# Side-chain swaps in a minibinder against a bacterial N-acetyltransferase domain

## The starting design

The target is a bacterial N-acetyltransferase domain-containing protein, and the binder is a 79-residue minibinder.

Target sequence: MIREIRVEDAASFLQLSKQLDEETKFMLYETGERKTTVEQQEKMVHRFIENEYATIFVAVKEERIVGFILVDGNNIQRKRHVAGIVIGILQEYSGRGIGTSLFKEVEKWARLHDVWRLELTVMAHNTRAQALL

Starting binder sequence: SDVSVEEVVEAVARRPGEPGVYRVDGVRFRIQLILDRADDGPDTVTIVVENLDPERVPVSPDIRFALMRPFLRRLGIID

In silico complex, binder last:
């Protein structure tokens, strides 16, 4: 199921983030080193929900968040045309159409907003980034 | 002259890190594929698609996202 994030999703979203840290081997964090509290995550989610030019969609399987796509637009008039996009999906759930569904939700959202420039960043799982070369 | 989405993708993938300007569906886009590879850290891929003629609406409003899909497919993010 794909839906917009809710504040009550904060704990599940934080667990997703910790798992993605493990799968992507971030240099700044070792496994289990992320220090964000559930309360801090709730504040972040609340900020996105209140911002007309930002959104987060989540993929839910068996009451667990297994993927997300985040759009961080700018509410300053001259910068409303730029949207930063981040997508993350647990490796176990890759190849199941979840990324396609998440991306479609951002396409719908973007039609409602005057965006000229898209900057999408993907954290590559394993060696997938090398396949682009 | 206009190029297809497929032609843009092939041209961009051959020269990662270099921005290019392409006309697709009558609209100019600046497109760049940025690969940030660390020896022992996570790899990231940033795909930049910028409409250089914002006063013009392409015939297909989805073209900005259609330019991203082939890269996301190669990364295993979408089908």
């Amino acid at each position: 199921m794909i839906r917009e994030i809710r504040v009550e999703d904060a704990a599940s979203f934080l667990q997703l983030s910790k798992q993605l840290d493990e799968e992507t081997k971030f240099m700044l964090y070792e496994t289990g080193e992320r220090k964000t509290t559930v309360e801090q995550q709730e504040k972040m989610v609340h900020r996105f929900i209140e911002n007309e030019y930002a959104t987060i969609f989540v993929a839910v399987k068996e009451e667990r968040i297994v993927g997300f796509i985040l759009v961080d637009g700018n509410n300053i008039q001259r910068k409303r045309h730029v949207a930063g996009i981040v997508i993350g999906i647990l490796q176990e759930y890759s190849g199941r159409g979840i990324g396609t569904s998440l991306f479609k939700e951002v396409e719908k959202w973007a039609r409602l907003h005057d965006v000229w420039r898209l900057e999408l960043t993907v954290m590559a799982h394993n060696t997938r980034a090398q396949a682009l070369l | 002259s206009d190029v297809s989405v497929e032609e843009v993708v092939e041209a961009v993938a051959r020269r990662p890190g270099e921005p290019g300007v392409y006309r697709v569906d009558g609209v100019r886009f600046r497109i760049q594929l940025i690969l940030d590879r660390a020896d022992d850290g996570p790899d990231t891929v940033t795909i930049v698609v910028e409409n250089l003629d914002p006063e013009r609406v392409p015939v297909s409003p989805d073209i900005r996202f259609a330019l991203m899909r082939p890269f996301l497919r190669r990364l295993g993010i979408i089908d």

Every structure here is computed, and every gain, loss or neutral effect is an estimate rather than a measurement.

The binder's strand 3 pairs with a target strand: binder D43, V45, I47, V49 and N51 form backbone hydrogen bonds with target A124, V122, L120, L118 and W116, respectively. Alongside it, binder helix 2 lays F65, M68 and L72 against a hydrophobic patch around target F103, L118 and L120. Binder L33, F71 and L75 gather around target L132, near the target's C-terminus. Salt bridges join binder E50 to target R117 and binder R69 to target E107.

Each step makes its swaps in the incumbent, the best design so far, and is compared with it. All swaps are in the binder.

## The paired strand and the helix beside it

Step 1 combines V3S and N51D, which together are predicted to be harmless but no improvement. Position 3 lies in a loop and has no lasting contact with the target in either form. On strand 3, D51 keeps the backbone hydrogen bond to target W116 and also packs against that residue. The incumbent stays.

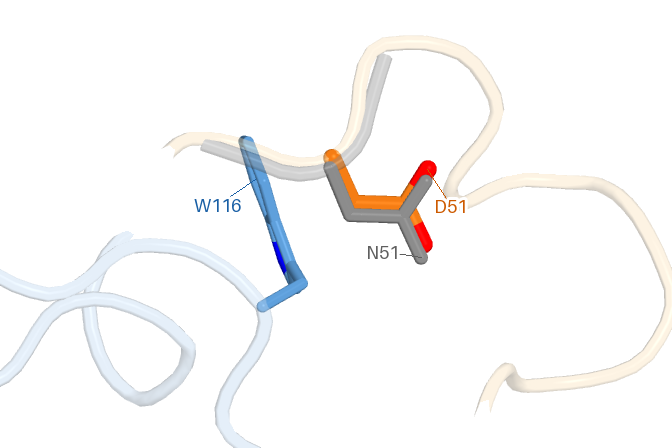
The N51D swap beside target W116, with the old side chain in gray, the new one in orange and target residues in blue. Here and below, any dashes link polar atoms that lie close in one sampled model; a bond that most other predictions lack is treated as absent in the text.

Step 2, F65Y in helix 2, is favored by the calculation. F65 lies against target F103, V106, E107, A110 and L118, whereas Y65 keeps F103 and moves to G99 and T100. The added hydroxyl may suit this more polar spot while the ring preserves aromatic packing. Target E107 also changes salt-bridge partner, from binder R69 to R64. Y65 is carried forward.

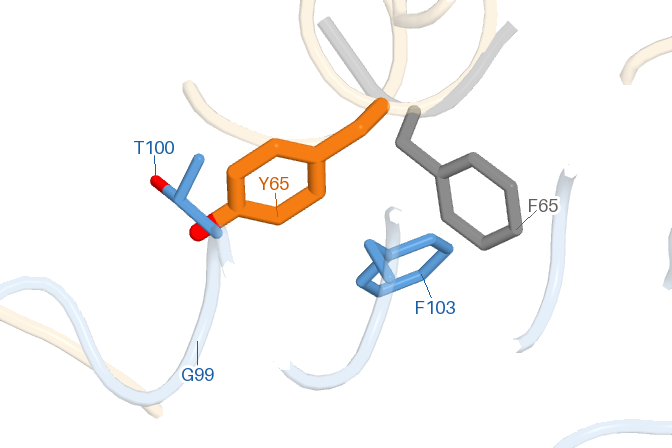
The F65Y swap with target G99, T100 and F103.

Step 3 introduces D43Y, and the variant is predicted to bind more weakly. At this end of strand 3, tyrosine retains the backbone bond to target A124 and adds packing on N126 and A129. Elsewhere, however, binder R64 loses its salt bridge to target E107 and its contact with L118. The bulky ring may be accommodated at a cost to the wider fit, and it is dropped.

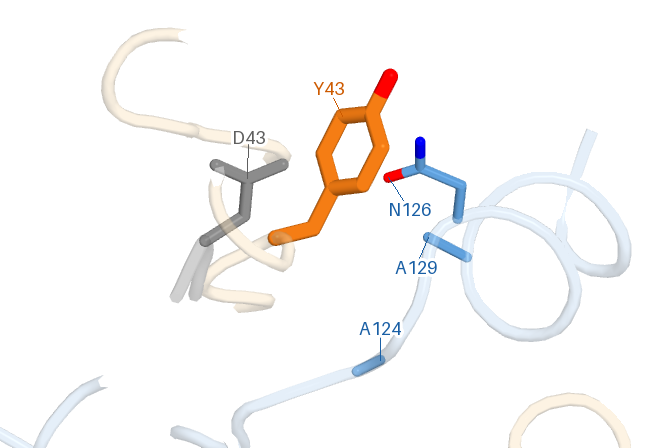
The D43Y swap with target A124, N126 and A129.

With I47E, step 4 gives a design that is far less likely to bind, by the model. I47 sits in the middle of strand 3, backbone-bonded to target L120, and the variant has no reliable predicted placement on the target. A charged carboxylate is probably costly in such hydrophobic surroundings, and glutamate also favors strands less than isoleucine does. I47 remains.

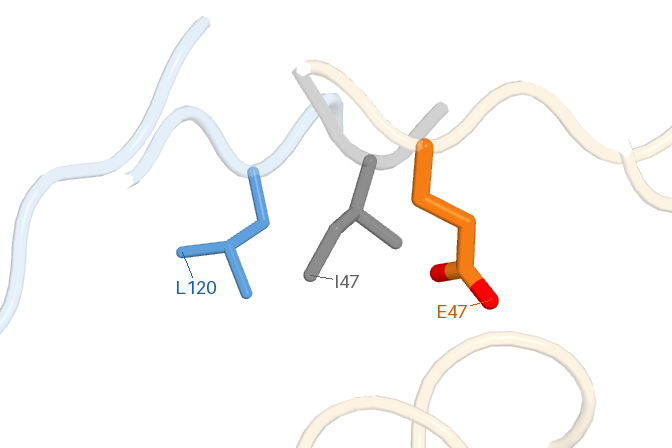
The I47E swap near target L120.

Step 5 pairs P16T with N51I, and the combination is predicted to be helpful. Loop residue 16 rests on target L133 before and after. I51 keeps the backbone bond to target W116 and adds packing against it, while binder Y65 trades its contact with target G99 for a hydrogen bond to the T100 backbone. Isoleucine is a plausible neighbor for tryptophan, but D51 also packed there without a gain, and neither swap is tested alone. Both join the incumbent.

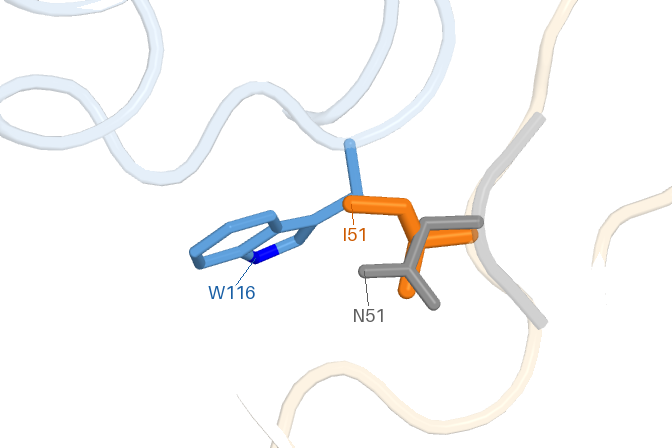
The N51I swap beside target W116.

## Around target R117 and the C-terminal helix

The E50R swap of step 6 is strongly disfavored by the calculation. E50, on strand 3, packs against target R117 and forms a salt bridge with it. Arginine turns that attraction into a meeting of positive charges, which may be why no dependable model of the complex emerges. The incumbent is unchanged.

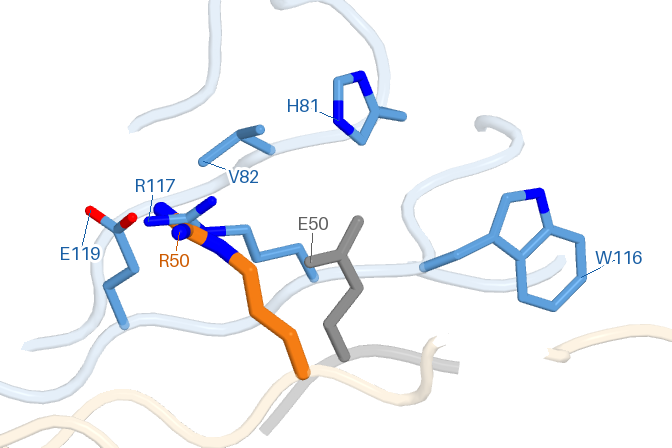
The E50R swap with target H81, V82, W116, R117 and E119.

In step 7, A13V is predicted to be harmful. This helix 1 position only grazes target L132 and L133, whether it holds alanine or valine. Binder Y65 loses its hydrogen bond to the target T100 backbone, but the local contacts offer no clear explanation. Alanine, generally the better helix former, stays.

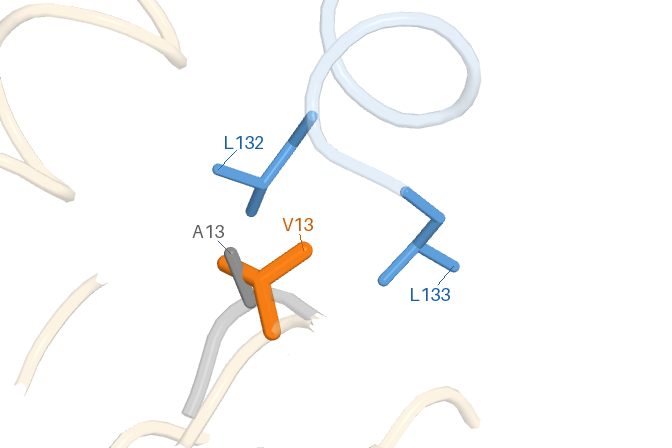
The A13V swap near target L132 and L133.

Step 8 makes E50K, and this design is predicted to bind far more weakly. Lysine cannot replace the glutamate's salt bridge to target R117, and the binder again has no convincing modelled position. The matching results for lysine and arginine point to positive charge as the likely problem. E50 is retained.

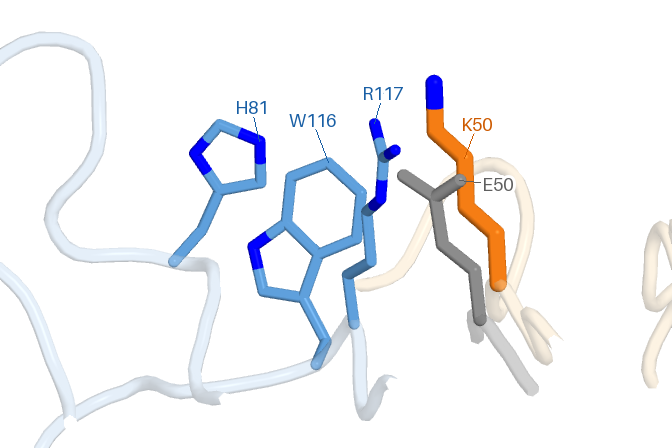
The E50K swap with target H81, W116 and R117.

Step 9, D43T, makes the design more likely to bind, by the model. Threonine preserves the aspartate's backbone bond to target A124, adds hydrogen bonds to N126 through both backbone and side chain, and packs on A129. Since tyrosine reaches the same target residues without those bonds, a small hydroxyl-bearing side chain seems to fit this corner better than a large ring. T43 enters the incumbent.

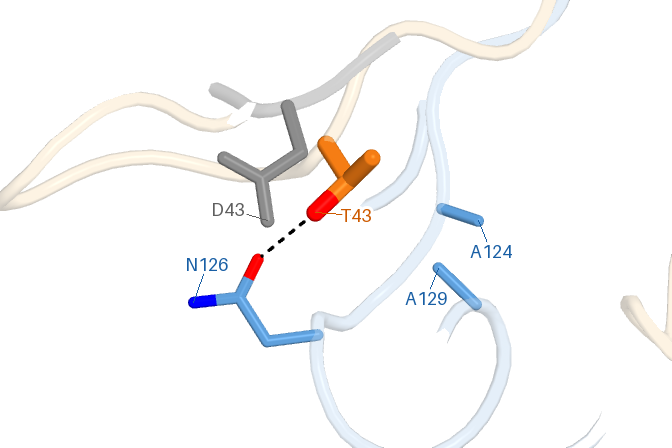
The D43T swap with target A124, N126 and A129.

Step 10 brings L33T, which is predicted to be very harmful. L33 reaches from strand 2 to target L132, and the shorter, more polar threonine makes no persistent target contact. Binder L35 and T43 also come away from target A129, and T43 loses its backbone bond to N126. The leucine appears to support this whole corner, and it is kept.

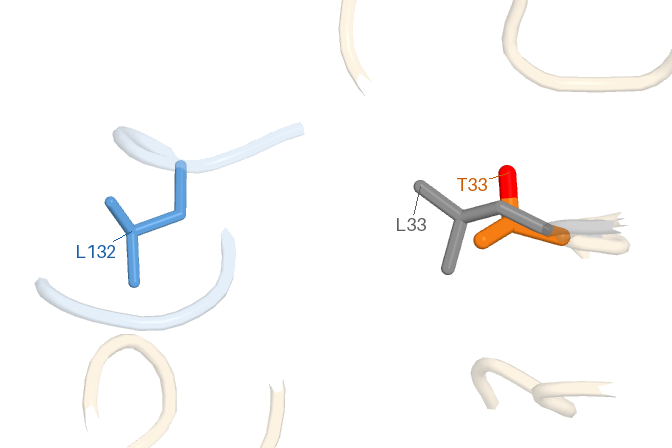
The L33T swap near target L132.

## The hydrophobic face of helix 2

In step 11, V49Y and M68F together are heavily disfavored by the calculation. On strand 3, Y49 keeps the backbone bond to target L118. In helix 2, F68 retains methionine's contacts with target I85, F103 and L120 but loses L118, and binder L72 loses its contact with L120. The added rings may crowd the space between strand and helix, although the effect cannot be assigned to either swap. Neither is kept.

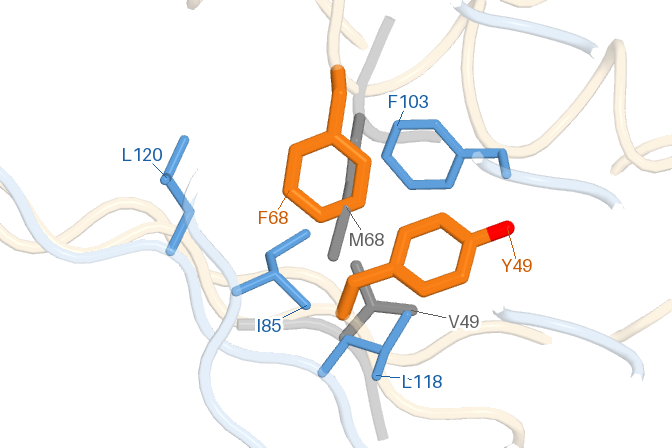
The V49Y and M68F swaps with target I85, F103, L118 and L120.

Step 12 joins L75F with I77Q, giving a design much less likely to bind, by the model. F75, in helix 2, adds target V122 to the leucine's contacts with A129 and L132. In the following loop, Q77 still touches V122 but offers it a polar side chain. Binder T16 loses target L133, and T43 loses its backbone bond to N126. Extra bulk, extra polarity or both could be responsible, and the pair is discarded.

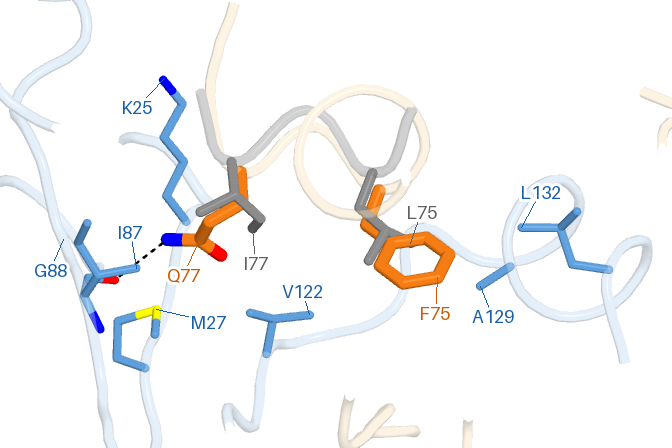
The L75F and I77Q swaps with target residues including I87, V122, A129 and L132.

The F71R variant of step 13 is predicted to bind much more weakly. F71 projects from helix 2 onto target L132, and with arginine there the modelled complex becomes too uncertain to interpret. A flexible, charged side chain is probably a poor substitute for the ring in this hydrophobic cluster. F71 stays.

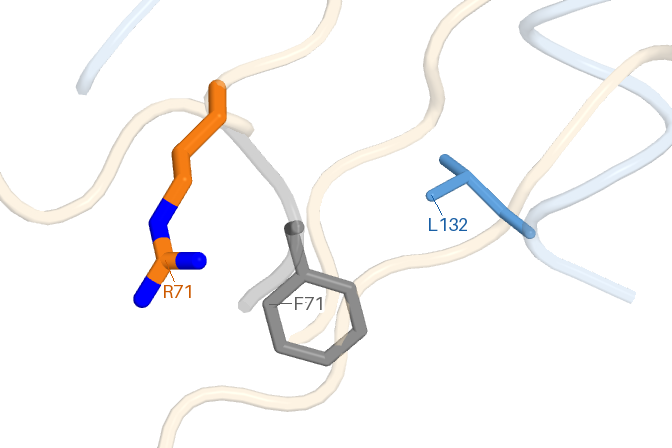
The F71R swap near target L132.

## Loops and the polar side of the strand

R56K, in step 14, is disfavored by the calculation. Neither residue holds a stable contact with the target from this loop, and the charge is unchanged. Binder D79 loses a backbone hydrogen bond to target S94, but nothing at position 56 accounts for the result. The incumbent stands.

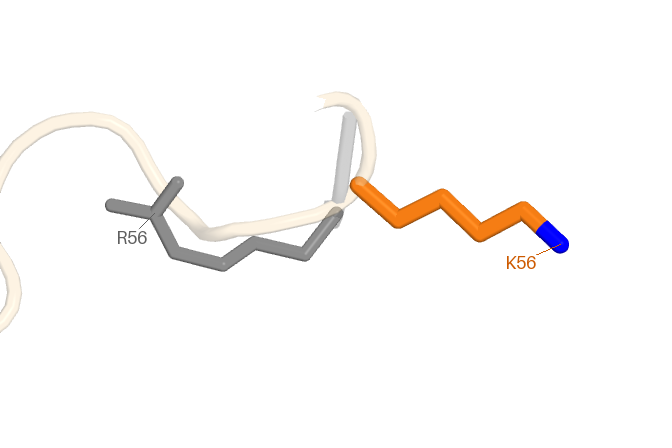
The R56K swap, with no target residue close enough to be drawn.

Step 15 combines T46F and P61R, and the pair is predicted to be harmful. On strand 3, F46 replaces a hydrogen bond to target T121 with packing alone. P61, in a loop, only brushes target E107 and R111, whereas R61 gains a backbone bond to R111. Losing the polar match to T121 or the rigidity of proline could outweigh that gain, but the swaps are not tested separately. Both are set aside.

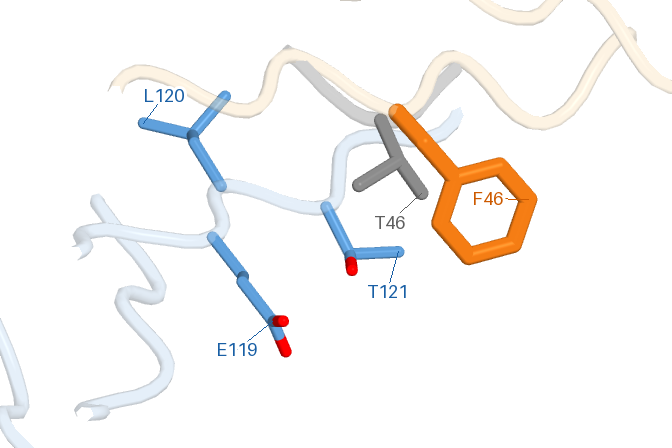
The T46F swap with target E119, L120 and T121.

Step 16 makes T43S, which is predicted to be harmless, with no clear gain. Serine keeps the hydrogen bonds to target A124 and N126 but no longer packs on A129. This suggests that a compact hydroxyl group matters more here than threonine's methyl. The incumbent keeps T43.

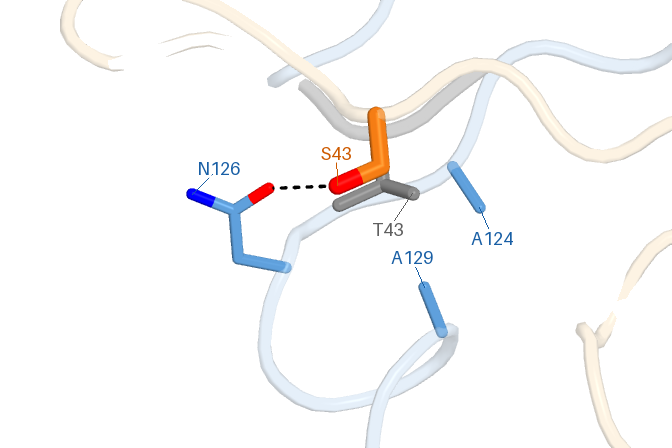
The T43S swap with target A124, N126 and A129.

With G76R in step 17, the design is far less likely to bind, by the model. G76, in the loop after helix 2, scarcely reaches target R128, while arginine presses a like charge against it. The binder shifts on the target, losing the T16 contact with target L133 and the T43 backbone bond to N126. Repulsion is a likely cause, perhaps along with the loss of glycine's backbone freedom. G76 remains.

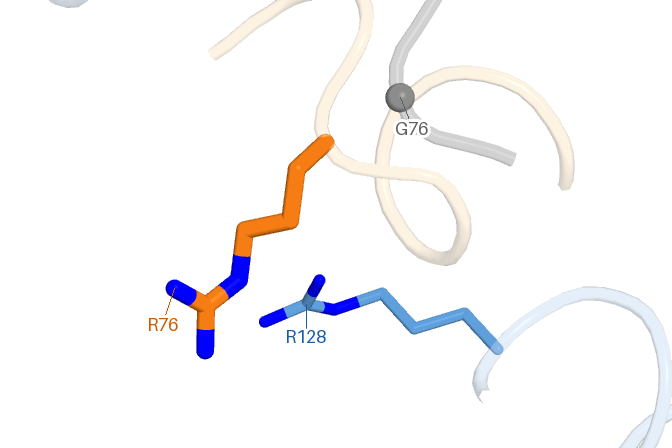
The G76R swap beside target R128.

## The resulting interface

The best design overall is the incumbent from step 9, which carries P16T, D43T, N51I and F65Y. It is predicted to bind far more tightly than the starting design, and its interface is modelled with confidence.

Final binder sequence: SDVSVEEVVEAVARRTGEPGVYRVDGVRFRIQLILDRADDGPTTVTIVVEILDPERVPVSPDIRYALMRPFLRRLGIID

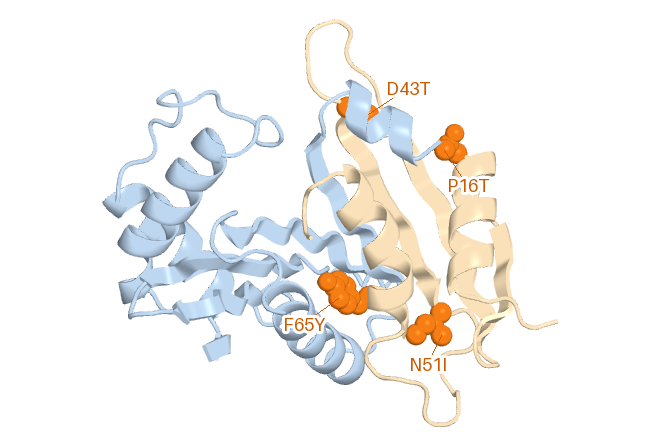
The whole final complex, with the target in pale blue, the binder in pale orange and the side chains that differ from the start as orange spheres.

The predictions favor a binder strand that pairs with the target from W116 to A124. Along that strand, they favor a small hydroxyl side chain at binder 43 for target N126, hydrophobic isoleucine at 47, and glutamate at 50 beside target R117. Isoleucine at 51 suits target W116, though its benefit is seen only together with T16.

Beside the strand, the calculation prefers tyrosine at binder 65, against target G99, T100 and F103, and hydrophobic residues at binder 33 and 71 to cover target L132. Paired swaps give more tentative support to keeping binder T46, V49, P61, M68, L75 and I77.

The predictions argue against positive charge facing target R117 or R128, charged or polar replacements in the hydrophobic contacts, and added aromatic bulk at binder 43 or in the packing between strand and helix.